A minibinder for a bacterial DUF1801 domain-containing protein

The binder covered a patch of strands and loops on a bacterial DUF1801 domain-containing protein. This surface offered a tryptophan, tyrosines, several basic side chains and a glycine-histidine-threonine-methionine loop.

Target sequence: MDAFMMGLTEKEEAIISRLANSALDLSRDIREDVKWNALCYFKGDCAFVGIMPYKKYISVIFDRGVELDDTDNVLEGKGHTMRHIKIRCLEDLKEKNIGSYIAQSYELKEID

Starting binder, 76 residues: GSPAERLQAYMEGLLEEIREDLDNVEKFGGHVRRVQGVQRRMEELGDQVSEEIEDLIIEIIDAITRSEKRVKRLLQ

A model of the two together, with the target as the first chain:
């Protein structure tokens, strides 16, 4: 965790802090961990959102992205279930309606 | 084939799928860590991998995560 945060630029830190708060504000029971060089938020054992920084953008990754309602047409990816949204600047958080996707992913029903 | 022979073939196929999932978890995890290591090295030298390669990393993580979930179900 500390190593992940120490590697961030000021711009990345601002964006990632906003994303992290959007996830953490959904419940008291959300667990945070670093996996695959991504900051991940878990509902139980399920990572409902991951935050992976790259040089020019941050990928916000949804494990079950195919199940999300993409009304804003911002989901990308060709994985079986994972989709992602690329955030290039703070303005993208609002313009791409990222909070809606994070909330939808959190609310997906658990699979037995 | 006889009913018993068809059941045996089905069971052998199922066991091979389980073996492949376990192999995938170890193999792809190693590959992803190697690719992320190369990415970090390139960034230290002032380079960057293309967005297409970065998207592929996510596709591979998707495959690994799917295999991990199947293995967890089988071990429960």
């Amino acid at each position: 965790m500390d190593a992940f945060m120490m590697g961030l630029t000021e711009k990345e830190e601002a964006i990632i802090s906003r994303l992290a708060n959007s996830a953490l504000d959904l419940s008291r029971d959300i667990r945070e961990d670093v996996k695959w060089n991504a900051l991940c938020y878990f509902k139980g054992d399920c990572a409902f959102v991951g935050i992976m920084p790259y040089k020019k953008y941050i990928s916000v990754i949804f494990d079950r992205g195919v199940e999300l309602d993409d009304t804003d047409n911002v989901l990308e990816g060709k994985g079986h279930t994972m989709r992602h949204i690329k955030i290039r600047c703070l303005e993208d958080l609002k313009e791409k309606n990222i909070g809606s996707y994070i909330a939808q992913s959190y609310e997906l029903k658990e699979i037995d | 084939g006889s009913p018993a022979e068809r059941l045996q073939a089905y069971m052998e196929g199922l066991l091979e799928e389980i073996r492949e999932d376990l192999d995938n978890v170890e193999k792809f995890g190693g590959h992803v860590r190697r690719v992320q290591g190369v990415q970090r090295r390139m960034e230290e030298l002032g380079d960057q991998v293309s967005e297409e390669i970065e998207d592929l990393i996510i596709e591979i993580i998707d495959a690994i995560t799917r295999s991990e979930k199947r293995v967890k179900r089988l071990l429960q």

The binder's third helix made most of the contacts, while its second helix reached the target's Trp36 and Tyr54. All structures and binding effects here were computed, and experiments might show something different. Each variant was built on the baseline, the best design up to that point, and compared with it. Swaps always refer to the binder.

The first variant carried D62S in helix 3. Asp62 had nestled against the target's Gly79, His80 and Met82, hydrogen-bonding to the backbone from His80 to Met82 and to the Thr81 side chain. Predicted affinity was much higher, and this became the baseline. Ser62 kept contact with Met82 and hydrogen-bonded to the target's Asp63. The whole binder shifted, bringing its Val35 and Gln39 to the target's Trp36 and its Asp47 to Lys55. The gain may have come from this repositioning more than from serine itself.

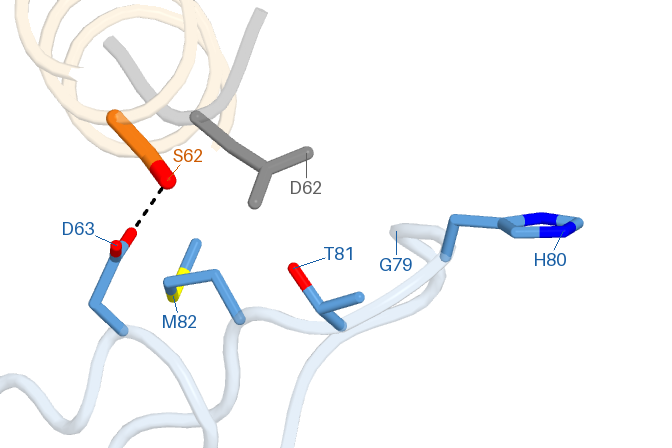
D62S is shown with the old side chain in gray, the new one in orange, and the target's Asp63, Gly79, His80, Thr81 and Met82 in blue. Throughout, dashed lines are the polar contacts of just the one model drawn; some don't hold up in repeat predictions, and the text doesn't count them.

Q36R in helix 2 came with E68R and R73E in helix 3. Gln36 had rested on the target's Trp36, while Glu68 and Arg73 only grazed its Lys35 and Asp112, respectively. The result was a predicted loss. Arg36 still met the tryptophan and Glu73 had no lasting partner. Arg68 put a positive charge near Lys35, so repulsion may have contributed.

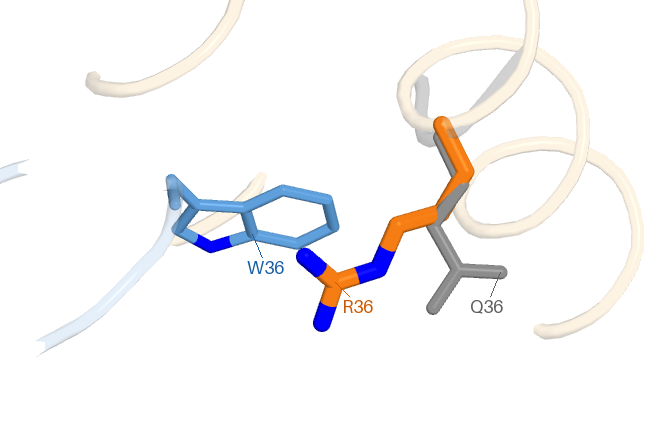
Q36R is shown beside the target's Trp36.

Another variant combined E54K, I64V and K69V in helix 3. Glu54 had hydrogen-bonded to the target's Tyr54 and Tyr57, Ile64 had touched Trp36, and Lys69 had brushed Asp45 and Cys46. Predicted affinity fell sharply. Val64 kept Trp36 and Val69 met Asp45, but Lys54 lost the Tyr57 bond, and the binder's Glu51 lost its salt bridge to Arg88. A lysine was plausibly unwelcome so near the target's basic residues.

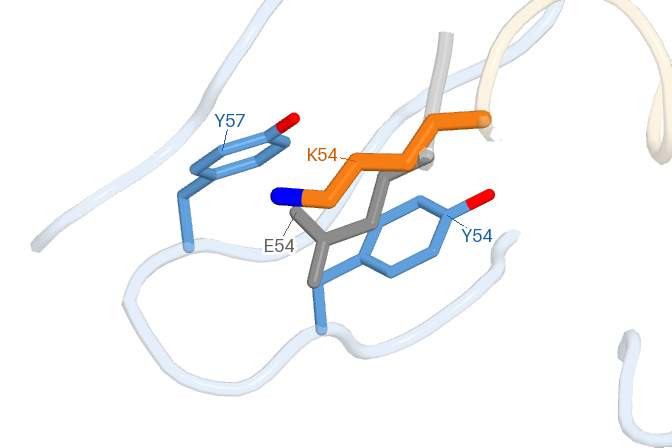
E54K is shown with the target's Tyr54 and Tyr57.

D55E, E68D and R73E also lay in helix 3. Asp55 had formed a hydrogen bond with the target's His84 and a salt bridge with Lys86, whereas Glu68 and Arg73 were marginal contacts. A large predicted loss followed. Asp68 and Glu73 held nothing, Glu55 only skimmed the surface, and the binder's Glu51 again let go of Arg88. Glutamate's extra methylene may have carried the charge at position 55 past its partners.

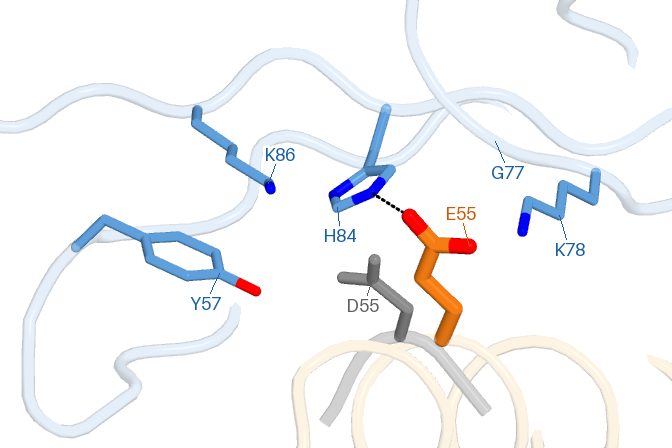
D55E is shown among the target's Tyr57, Gly77, Lys78, His84 and Lys86.

R19Y in helix 1 was joined by E54S and E59F in helix 3. Arg19 had grazed the target's Gly79 and His80, Glu54 had held the two tyrosines, and Glu59 had touched Met82 and bonded to the Gly79 backbone. Predicted affinity was far lower. Tyr19 found no partner and Phe59 spread over the loop, while hydrogen bonds from positions 54 and 59 vanished, as did the binder's Asp55 link to His84. Added packing apparently did not repay the polar contacts.

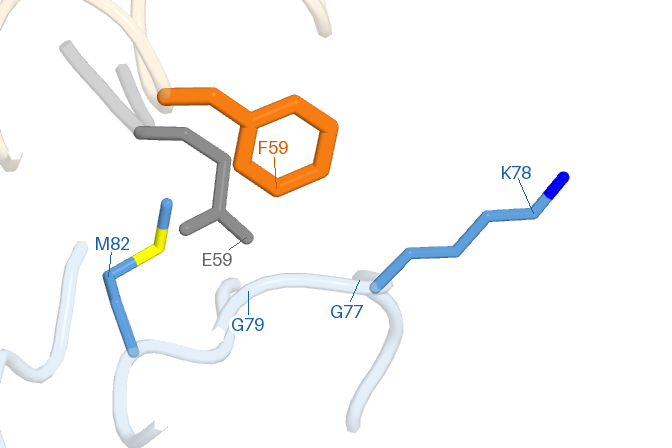
E59F is shown with the target's Gly77, Lys78, Gly79 and Met82.

Next came E51Y, S62N and T65V, all in helix 3. Glu51 had lain against the target's Tyr57 and formed salt bridges with Lys86 and Arg88. Ser62 had met Asp63 and Met82, and Thr65 had just reached Trp36. The predicted loss was large, and the binder could not be placed reliably. Removing the acid from that basic pair was one possible cause, but the swaps could not be separated.

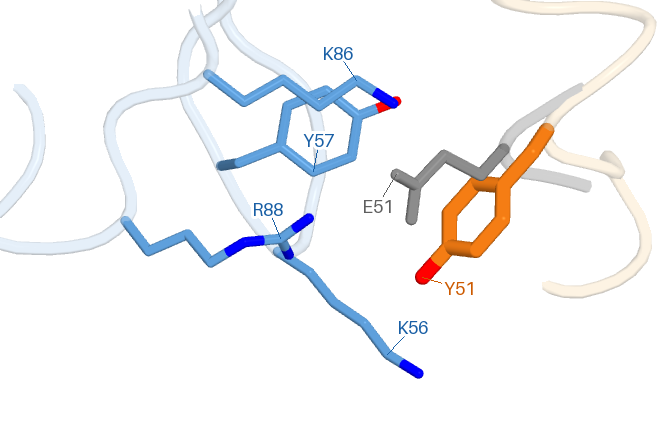
E51Y is overlaid on the baseline's pose, with the target's Lys56, Tyr57, Lys86 and Arg88.

Q39F in helix 2 was combined with I61L and S62D in helix 3. Gln39 had touched the target's Trp36 and bonded to its backbone, Ile61 had contacted Trp36 and Met52, and Ser62 had met Asp63 and Met82. Predicted affinity was higher, and all three swaps entered the baseline. Phe39 covered Trp36, Asn37 and Met52, Leu61 spanned Trp36 and Met82, and the restored Asp62 regained the backbone from His80 to Met82. Fuller burial of the tryptophan alongside a polar grip on the loop was a likely explanation, though no swap was isolated.

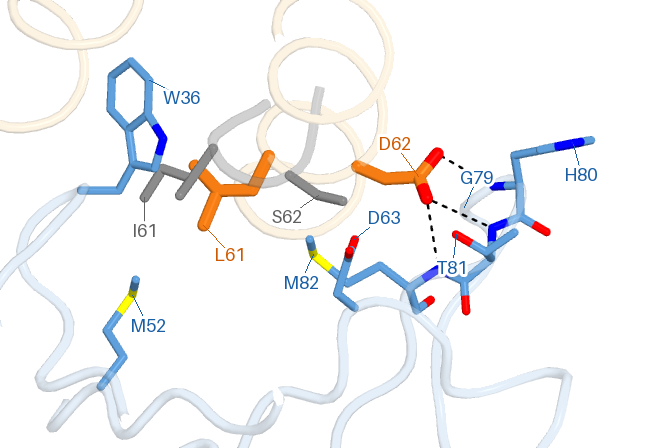
S62D and I61L are shown with the target's Trp36, Met52, Asp63 and Gly79 through Met82.

D47Q altered the binder's loop before helix 3, where Asp47 had formed a salt bridge with the target's Lys55. Predicted affinity was essentially unchanged, and the swap was not kept. Gln47 made no persistent contact, suggesting that the bridge was worth little, as is common for ion pairs exposed to water.

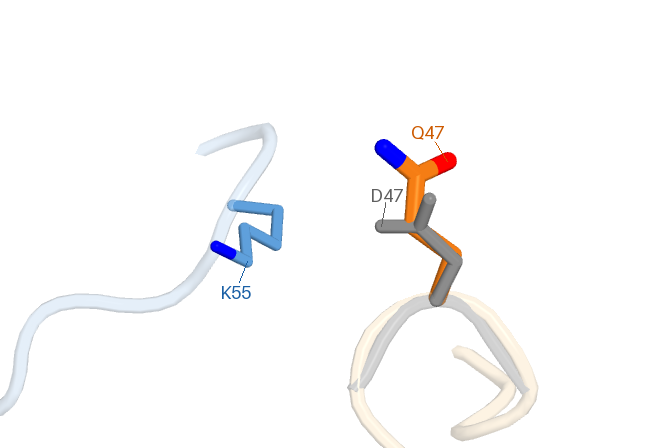
D47Q is shown near the target's Lys55.

V35L, D47S and D62H spanned helix 2, the loop and helix 3. Val35 had touched the target's Trp36, Asp47 had paired with Lys55, and Asp62 had gripped the His80 loop. A large predicted loss resulted, with no trustworthy placement of the binder. Since Asp47 had seemed dispensable, the bulkier residues at 35 and 62 were the likelier causes.

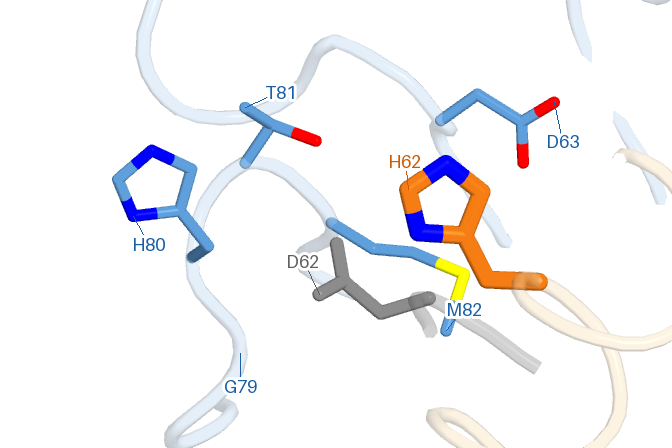
D62H is shown with the target's Asp63, Gly79, His80, Thr81 and Met82.

K69H replaced a lysine late in helix 3 that had formed a salt bridge with the target's Asp63. Predicted affinity stayed about level, and the baseline stood. His69 had no regular partner, so this ion pair also appeared to be optional.

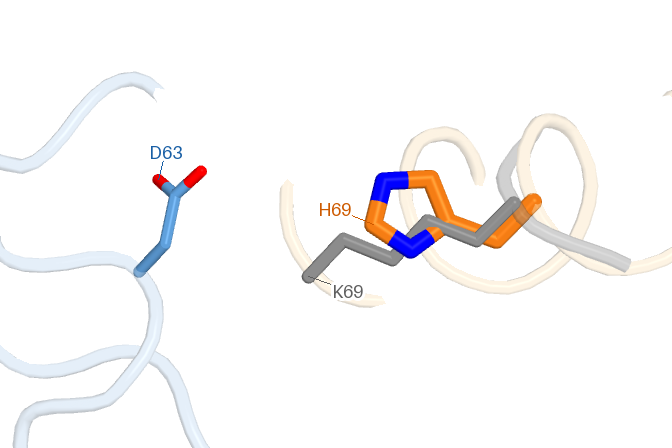
K69H is shown near the target's Asp63.

D62N exchanged the aspartate on the target's His80 loop for an amide of similar size. Predicted affinity dropped steeply. Asn62 retained the packing and backbone hydrogen bonds and even added a bond to Thr81, so the contacts did not explain the drop. Charge might have, since a carboxylate generally accepts hydrogen bonds from backbone NH groups more strongly than an amide does.

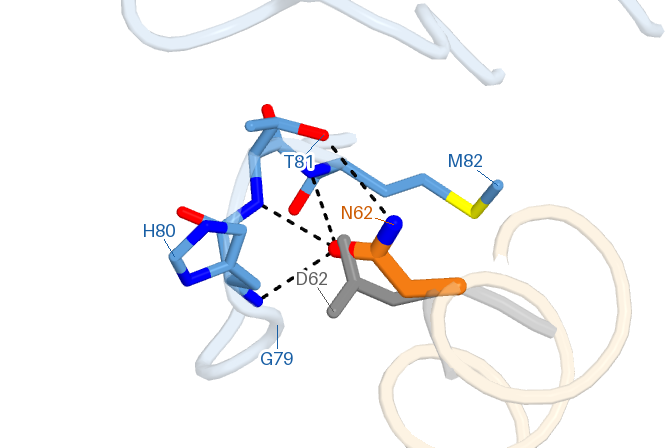
D62N is shown with the target's Gly79, His80, Thr81 and Met82.

D47Y, D55V and E59K replaced acids in the loop and helix 3. Asp47 had paired with the target's Lys55, Asp55 had paired with Lys86 while sitting near Glu76, and Glu59 had leaned on Lys78. This brought a large predicted loss. The binder moved, Val55 touched Met82, and Tyr47 and Lys59 engaged nothing. The binder's Glu51 also lost Tyr57, Lys86 and Arg88. Stripping negative charge opposite a basic surface probably loosened this end of the interface.

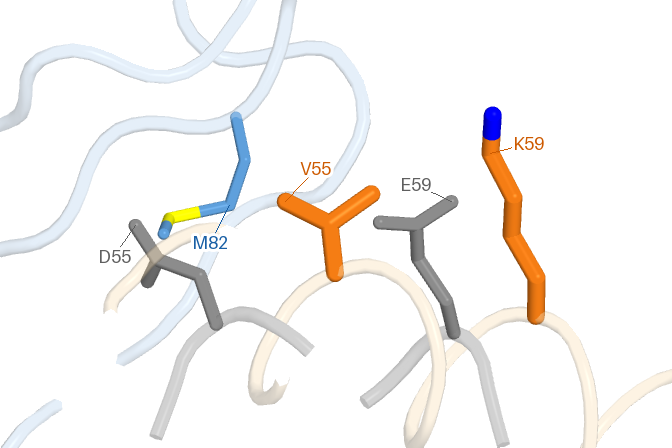
D55V and E59K are shown with the target's Met82, with the baseline binder overlaid on the variant's pose.

V35A and M42F in helix 2 accompanied R66A in helix 3. Val35 had contacted the target's Trp36, Met42 had grazed Tyr54, and Arg66 had rested on His80. Predicted affinity was lower. Phe42 settled against Tyr54, but neither alanine held the target, and the binder's Phe39 and Glu51 lost Met52 and Arg88, respectively. The new aromatic contact seemed too little to offset these losses.

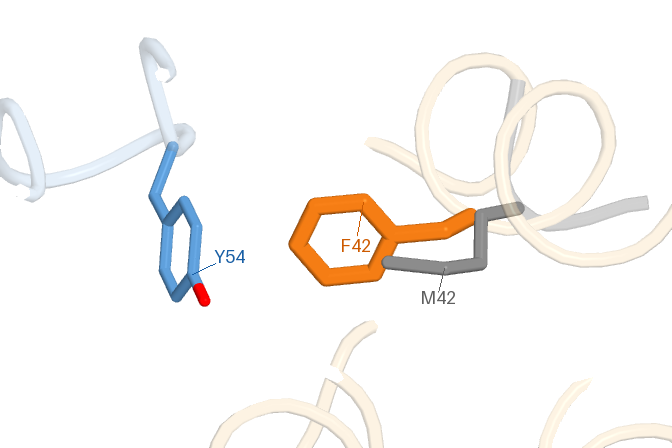
M42F is shown beside the target's Tyr54.

F39N in helix 2 was tried with I64L and T65S in helix 3. Phe39 had covered the target's Trp36, Asn37 and Met52, Ile64 had touched Trp36, and Thr65 had skimmed Asp63 and Met82. The predicted loss was large, and the binder's position became uncertain. Losing the phenyl ring was the most drastic chemical change and a plausible cause, although the other swaps may have contributed.

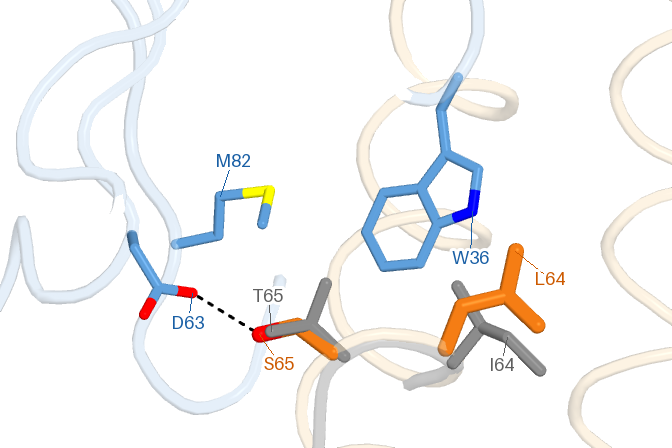
T65S and I64L are shown with the target's Trp36, Asp63 and Met82.

E59D shortened the helix 3 glutamate that had leaned on the target's Lys78. There was no appreciable change in predicted affinity, and Glu59 was retained. Asp59 kept that contact and added hydrogen bonds to the Lys78 and Gly79 backbone. Either acid seemed to suit the site, and extra bonds did not guarantee a predicted gain.

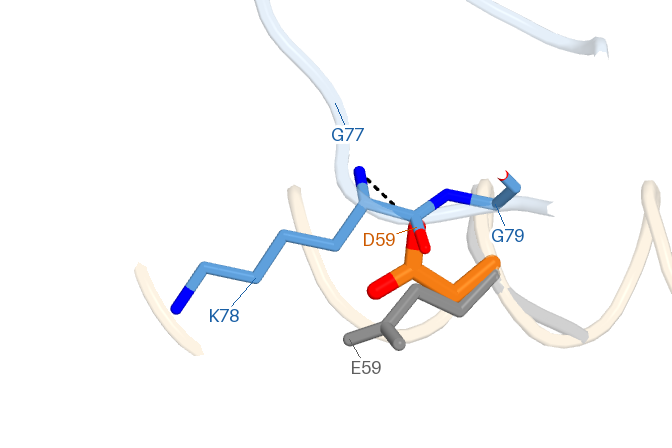
E59D is shown with the target's Gly77, Lys78 and Gly79.

E54L, E68R and K69M changed charged residues along helix 3. Glu54 had touched the target's Tyr54 and hydrogen-bonded to Tyr57, while Glu68 and Lys69 had paired with Lys35 and Asp63, respectively. Predicted affinity went down. Leu54 lay against both tyrosines without the hydrogen bond, both salt bridges disappeared, and the binder's Ile64 left Trp36. The missing Tyr57 bond may have mattered, as may the arginine at 68.

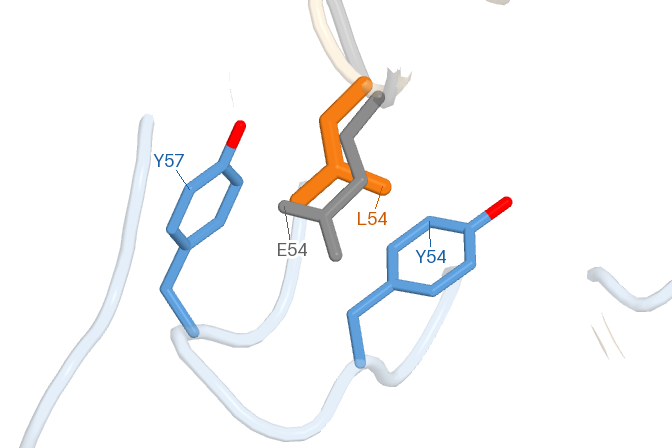
E54L is shown with the target's Tyr54 and Tyr57.

I64W enlarged a helix 3 residue that had touched the target's Trp36. Predicted affinity hardly moved, so Ile64 stayed. Trp64 met the same tryptophan, and the binder's Gln36 replaced Val32 as another of its partners. The salt bridges from the binder's Glu68 and Lys69 were lost. Either they contributed little or the larger ring made up for them.

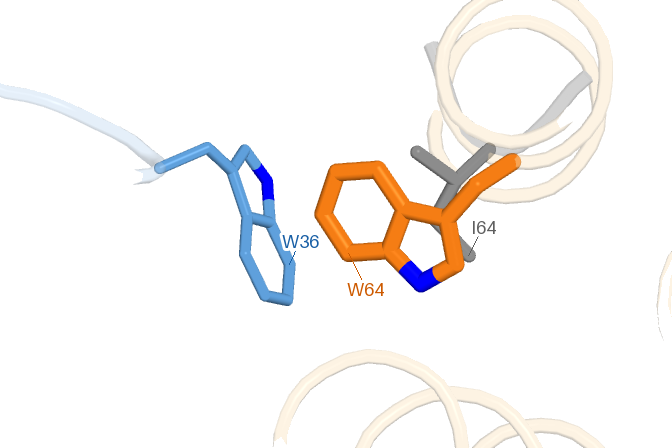
I64W is shown beside the target's Trp36.

D62E lengthened the acid that had gripped the target's backbone from His80 to Met82. The outcome was a large predicted loss. Glu62 kept those bonds and added one to Thr81, but the binder's Arg66 left His80 and its Lys69 left Asp63. The longer, more flexible chain may have fitted only by displacing the helix slightly, so charge alone seemed insufficient.

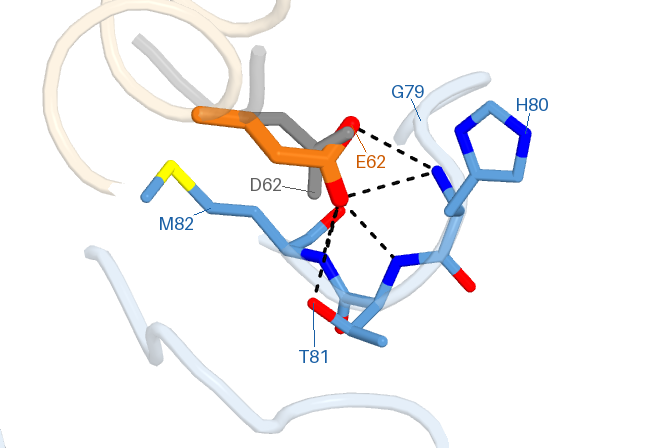
D62E is shown with the target's Gly79, His80, Thr81 and Met82.

D62T put a branched, hydroxyl-bearing side chain in place of that same loop-bound aspartate. Predicted affinity was much lower. Thr62 abandoned the loop for a hydrogen bond to the target's Asp63, and the binder's Asp55 lost Lys86. Serine had made the same Asp63 bond with a predicted gain, but before Phe39 and Leu61 were present. The different background or threonine's extra methyl group could have explained the contrast.

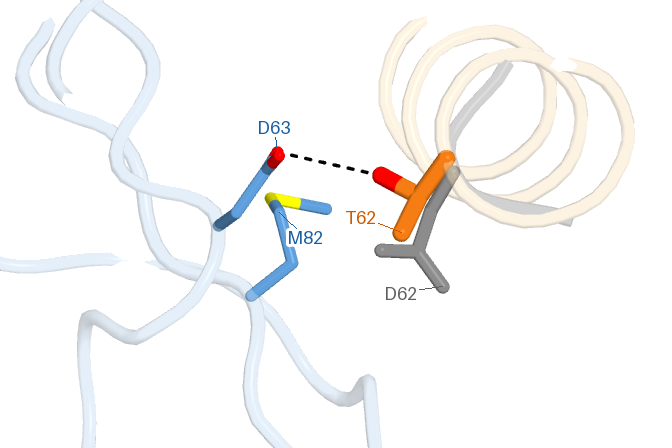
D62T is shown with the target's Asp63 and Met82, with the baseline binder overlaid on the variant's pose.

The best design overall was the baseline established by Q39F, I61L and S62D: GSPAERLQAYMEGLLEEIREDLDNVEKFGGHVRRVQGVFRRMEELGDQVSEEIEDLIIEILDAITRSEKRVKRLLQ

Its predicted affinity was much higher than that of the start, and its interface was modelled with confidence. Because position 62 had returned to aspartate, the net gain belonged to Q39F and I61L together.

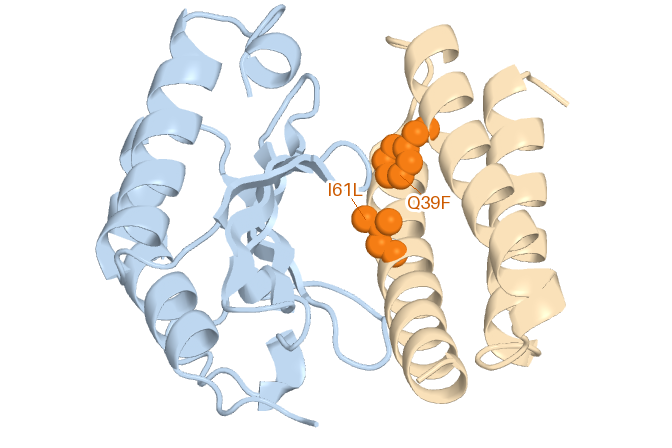
The final complex is shown with the target in pale blue, the binder in pale orange, and side chains that differ from the start as orange spheres.

The predictions favored a hydrophobic cluster around the target's Trp36, Met52 and Met82, built from the binder's Phe39 and Leu61 and supported by Val32, Val35, Ile58 and Ile64. With that cluster present, they favored aspartate at binder position 62, short and negatively charged, against the backbone from His80 to Met82. Asparagine, glutamate and threonine each gave a large predicted loss there, even when the backbone bonds survived.

They also favored keeping the binder's Glu51 and Asp55 facing the target's Lys86 and Arg88, and its Glu54 bonded to Tyr57, although this evidence came from combined swaps. There was more latitude at binder positions 47, 59, 64 and 69, where glutamine, aspartate, tryptophan and histidine, respectively, were tolerated. The changes to avoid, on these predictions, were replacing Asp62 in the final design, shrinking side chains around the target's Trp36, removing acids opposite its basic patch, and placing arginine near its Lys35.